The site on the Weissella protein RnhA_2 poses a mixed chemical problem. Its strands present nonpolar side chains next to backbone groups that need hydrogen-bond partners, and charged helices lie alongside, so a binder must cover greasy surface while compensating the polar groups it shields from water. All structures and outcomes described here are computed predictions, not measurements, and real binding may differ.

Target sequence: MLIKLYADAATQGNPGPSGAGIVIVRDGTQSQQYEYLGDMTNHEAEFAATILAFEHLATLADAGDTVMFYTDSKLVADSIGKSYAKRYPAQIDRLMTLIDRYPIVLTTWIPDRQNQGAHQLALQAIHKRTK

Starting minibinder, 71 residues: QDELERFAEKLLIALLEAFSRSSSRSNLERILRQVRRVLKKFARTNGSGDADRFYRYVVERFLERLERRRQ

The binder meets the site with two helices and their connecting loop. Each design modifies the parent, the best design so far. Target residues are labelled as such; all others are the binder's.

K10D, in helix 1, is predicted to be very harmful. Lysine only grazes target G64 and I104, whereas aspartate rests against target T66 and hydrogen-bonds to it. The new contact does not explain the loss, although partly burying a carboxylate may be costly.

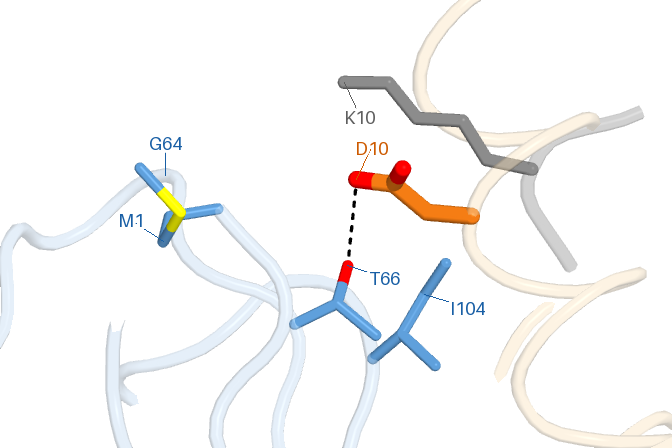
K10D near target G64, T66 and I104, with the old side chain gray, the new one orange and target residues blue. Only one of the repeated predictions is pictured each time, with dashes for its possible hydrogen bonds; some don't hold up in repeat predictions, and the text doesn't count them.

R30N, in helix 2, improves predicted binding and is carried forward. Arginine lies against target A77 and forms a salt bridge with target D78; asparagine instead hydrogen-bonds to the backbone of target A77. Nearby, Q34 exchanges contact with target L106 for target G81. A shorter side chain may let the binder settle more comfortably against the target helix.

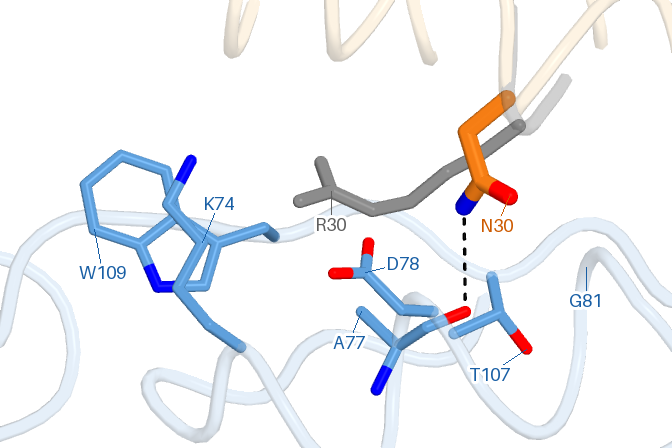
R30N beside target A77, D78 and G81.

With N27H, early in helix 2, the design is predicted to bind worse. Packing moves from target W109 to target T108, and R21 loses its hydrogen bond to target Q114, although helix 1 gains other contacts. The larger ring may shift the binder along the strand.

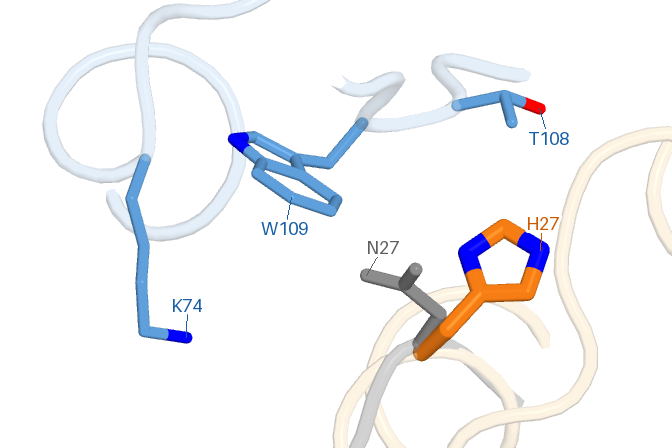
N27H with target K74, T108 and W109.

I31W, in helix 2, leaves predicted binding about the same and is not kept. Isoleucine hardly reaches the strand, while tryptophan covers target L106 and T108 and hydrogen-bonds to target T108 and the target T107 backbone. These gains may be offset by the hydrogen bonds lost from R21 to target Q114 and from N30 to target A77.

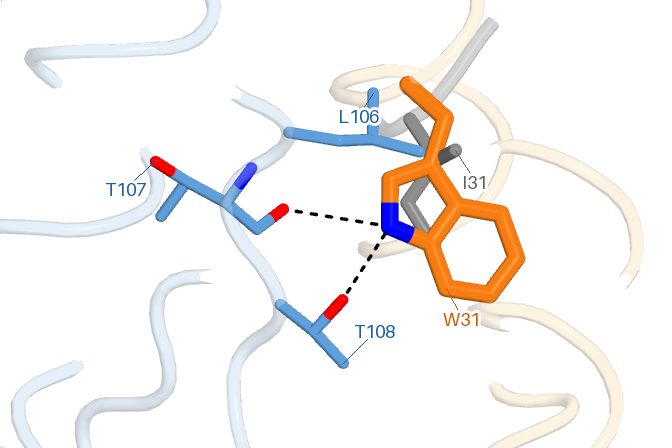
I31W against target L106, T107 and T108.

The predicted effect of E17F, in helix 1, is negative. Glutamate forms a salt bridge with target K4 and contacts target M68. Phenylalanine keeps the latter contact and reaches target L2, but gives up the ion pair. Either the missing charge or the rigid ring could be responsible; this design alone cannot distinguish them.

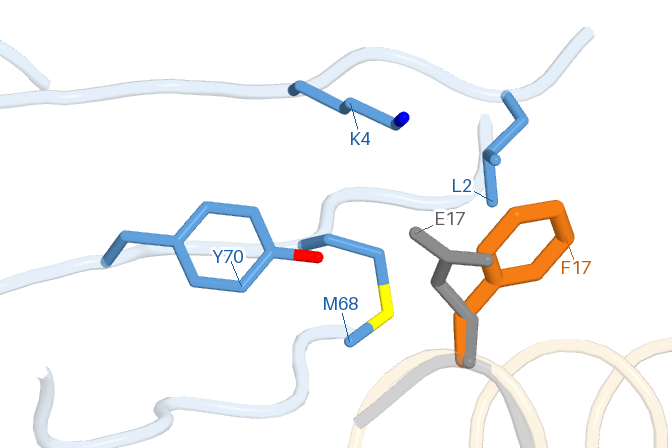
E17F among target L2, K4, M68 and Y70.

Q34L, in helix 2, sharply reduces predicted binding. Glutamine fits against target G81 and T107 and hydrogen-bonds to the latter's backbone, which a leucine side chain cannot do. The variant cannot be placed reliably on the target, so its contacts are unknown, but an unsatisfied backbone group is a plausible cost.

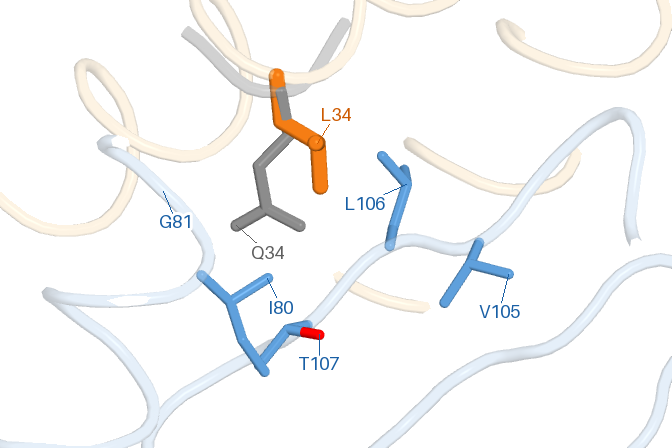
Q34L overlaid on the parent's pose, near target I80, G81 and T107.

N30S, in helix 2, is predicted to be harmless, and the parent keeps asparagine. Serine loses the hydrogen bond to the target A77 backbone and only brushes target A77 and G81. That bond therefore seems dispensable, suggesting that R30N helps mainly by removing the long, charged arginine.

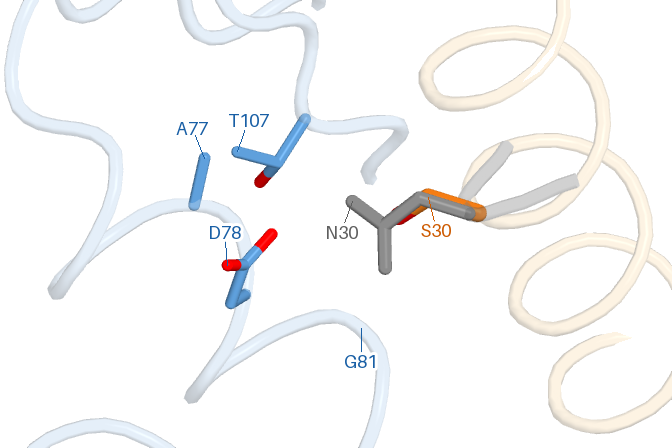
N30S beside target A77, D78 and G81.

A18F, in helix 1, is predicted to be harmful. Alanine makes little contact, whereas phenylalanine spreads across target M68, Y70, L106, T107 and T108. Meanwhile A14 loses target L106, E17 its salt bridge to target K4, and R21 its bond to target Q114. The ring appears to gain its packing by displacing its neighbours.

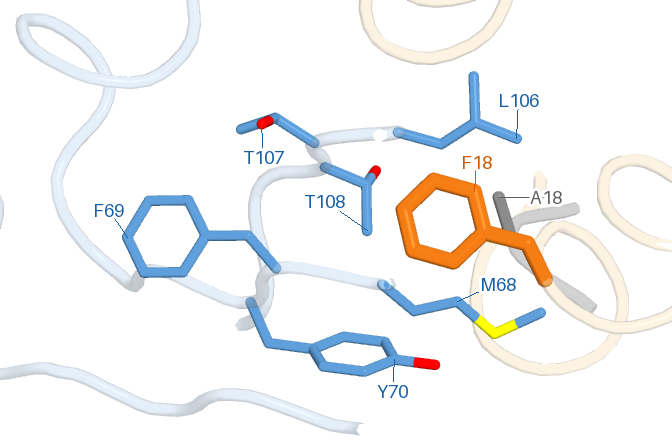
A18F with target M68, Y70, L106 and T108.

R21Q, at the end of helix 1, lowers predicted binding. Glutamine still lies against target Y70 but lacks arginine's hydrogen bonds to target Y6 and Q114. Bridging these two probably takes the reach and multiple donors of arginine.

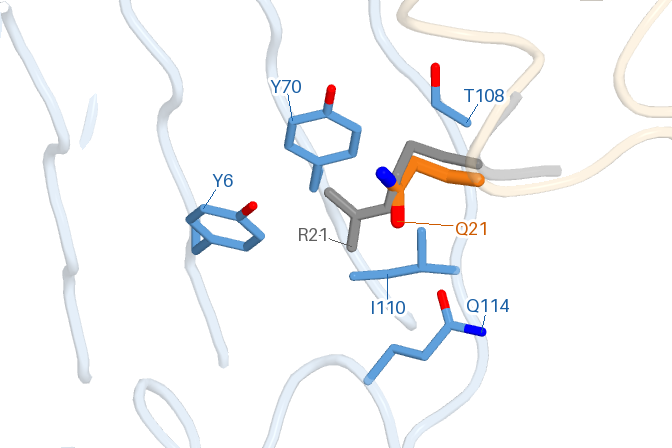
R21Q among target Y6, Y70 and Q114.

S22N, in the connecting loop, is predicted to be helpful, and this design becomes the parent. Both residues hydrogen-bond to the backbone of target W109, and the only added contact is between L11 and target L106. Asparagine may make the same bond with a geometry that seats helix 1 better, though the contacts leave the cause uncertain.

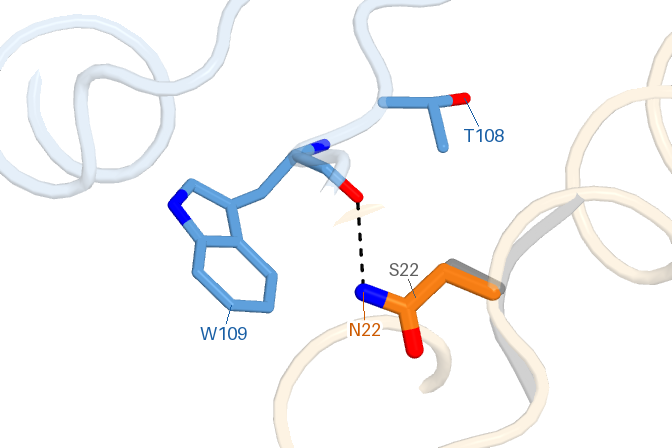
S22N next to target T108 and W109.

K41I, in helix 2, has a roughly neutral predicted effect and is not adopted. Lysine hydrogen-bonds to the backbones of target D100 and Y102, while isoleucine scarcely meets target D100. R37 forms a salt bridge with that aspartate and releases the backbones of target I80 and G81, a rearrangement that may compensate.

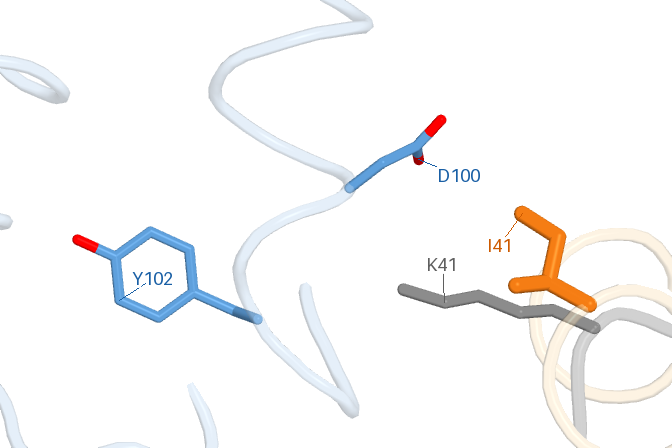
K41I near target D100 and Y102.

After S26E, in helix 2, predicted binding is essentially unchanged, and the parent stands. Serine only skims target K74; glutamate forms a salt bridge with it but also approaches the negatively charged target D78. Attraction and repulsion may cancel.

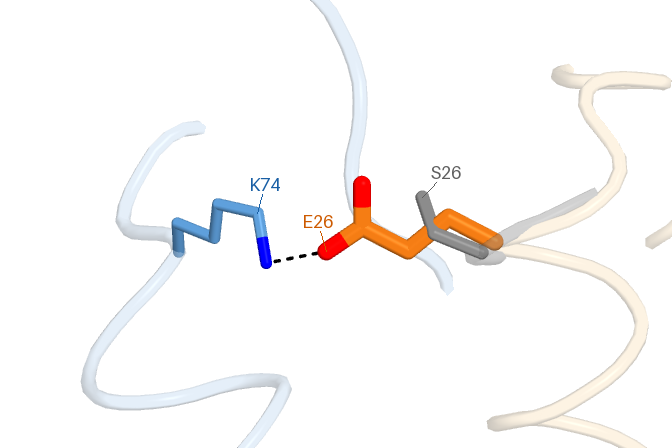
S26E with target K74.

K41L, in helix 2, is predicted to be harmless but is not retained. Like isoleucine, leucine forfeits the backbone bonds to target D100 and Y102, and R37 again switches to target D100. Together, the two substitutions suggest that this lysine is replaceable, at least with R37 nearby.

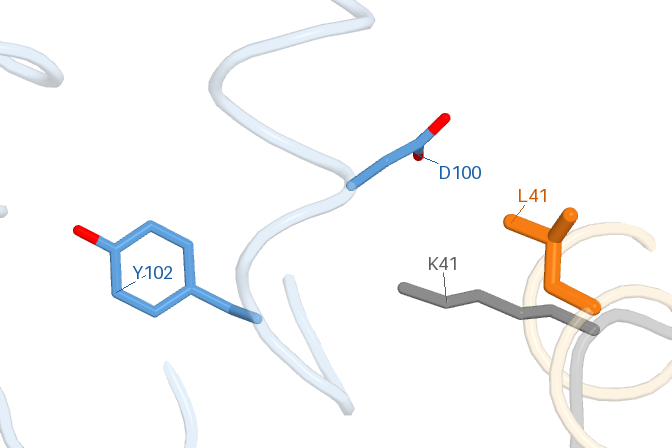
K41L near target D100 and Y102.

The design with N22L, in the loop, is predicted to bind far worse. Leucine loses the bond to the target W109 backbone and finds no stable contact, and N27 loses its own bond to that backbone. Since serine and asparagine both make this link, a small polar side chain probably anchors the loop and the start of helix 2.

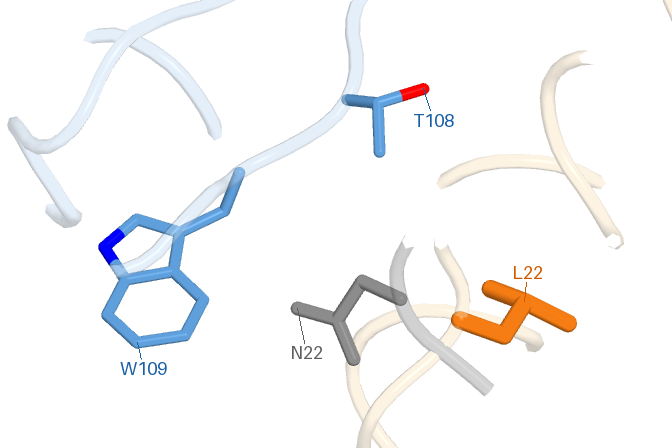
N22L next to target T108 and W109.

E17M, in helix 1, makes little difference to predicted binding, so glutamate stays. Methionine trades the salt bridge to target K4 and contact with target M68 for packing against target L2. Because the charge can go without penalty here, the harm from E17F more likely reflects the ring's bulk or rigidity.

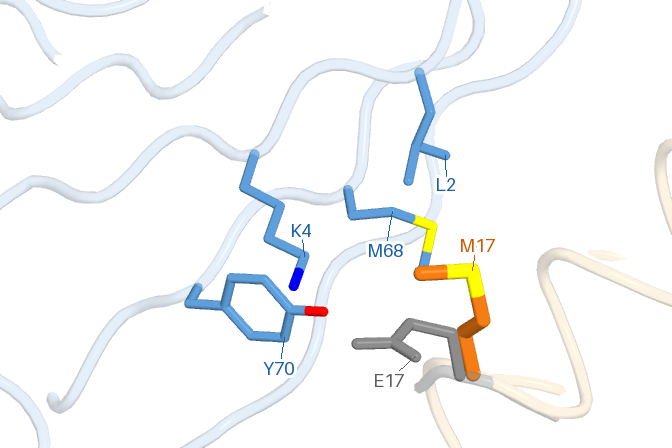
E17M among target L2, K4, M68 and Y70.

The predicted effect of Q34H, in helix 2, is strongly negative. Histidine contacts target I80 and T107, but hydrogen-bonds to the backbone of target A77 instead of target T107. N27, N30 and R37 each lose a bond to the target backbone as well. Taken with Q34L, this suggests that polarity alone is insufficient and that glutamine's link to the strand positions the whole helix.

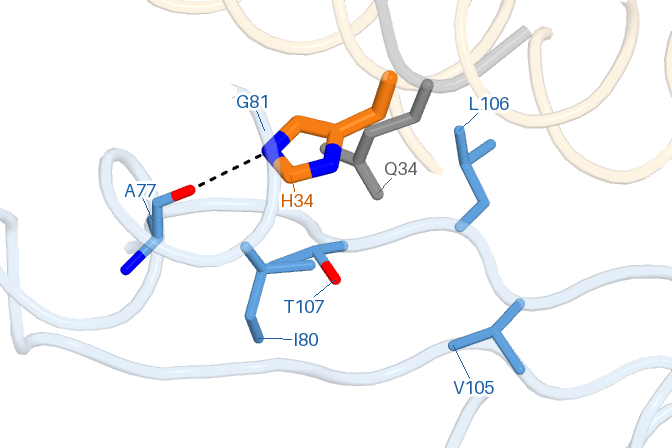
Q34H with target A77, I80, G81 and T107.

The best design overall combines R30N and S22N. It has a confidently modelled interface and is predicted to bind far better than the starting minibinder.

Final sequence: QDELERFAEKLLIALLEAFSRNSSRSNLENILRQVRRVLKKFARTNGSGDADRFYRYVVERFLERLERRRQ

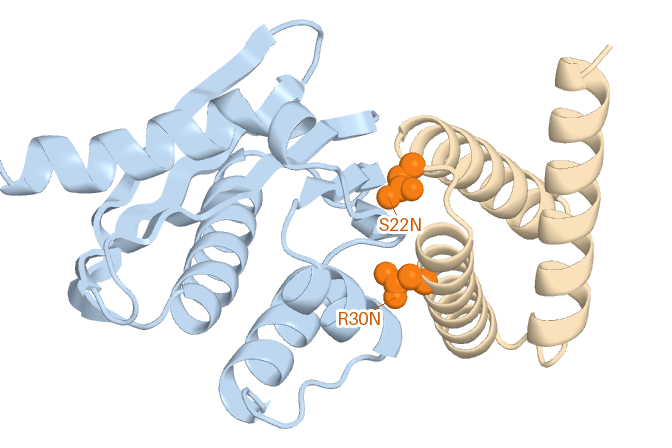
The final complex, with the target pale blue, the binder pale orange and the R30N and S22N side chains as orange spheres.

Against this target, the predictions favor polar side chains that meet the strand backbone precisely: glutamine at binder position 34 for target T107, and asparagines at 22 and 27 for target W109. They also favor arginine at 21, reaching target Y6 and Q114, and a short neutral residue, asparagine or serine, at 30. F7, L11, A14 and V35 cover the nonpolar patch of target P103, I104 and L106, and R37 bonds to target I80, G81 and S83, although no substitution tests these positions.

Positions 26, 31 and 41 accept the substitutions tried without predicted gain, and 17 accepts flexible glutamate or methionine. The predictions disfavor aspartate at 10, phenylalanine at 17 or 18, glutamine at 21, histidine at 27 or 34, and leucine at 22 or 34. Added bulk brings no predicted benefit where it disturbs the surrounding hydrogen bonds.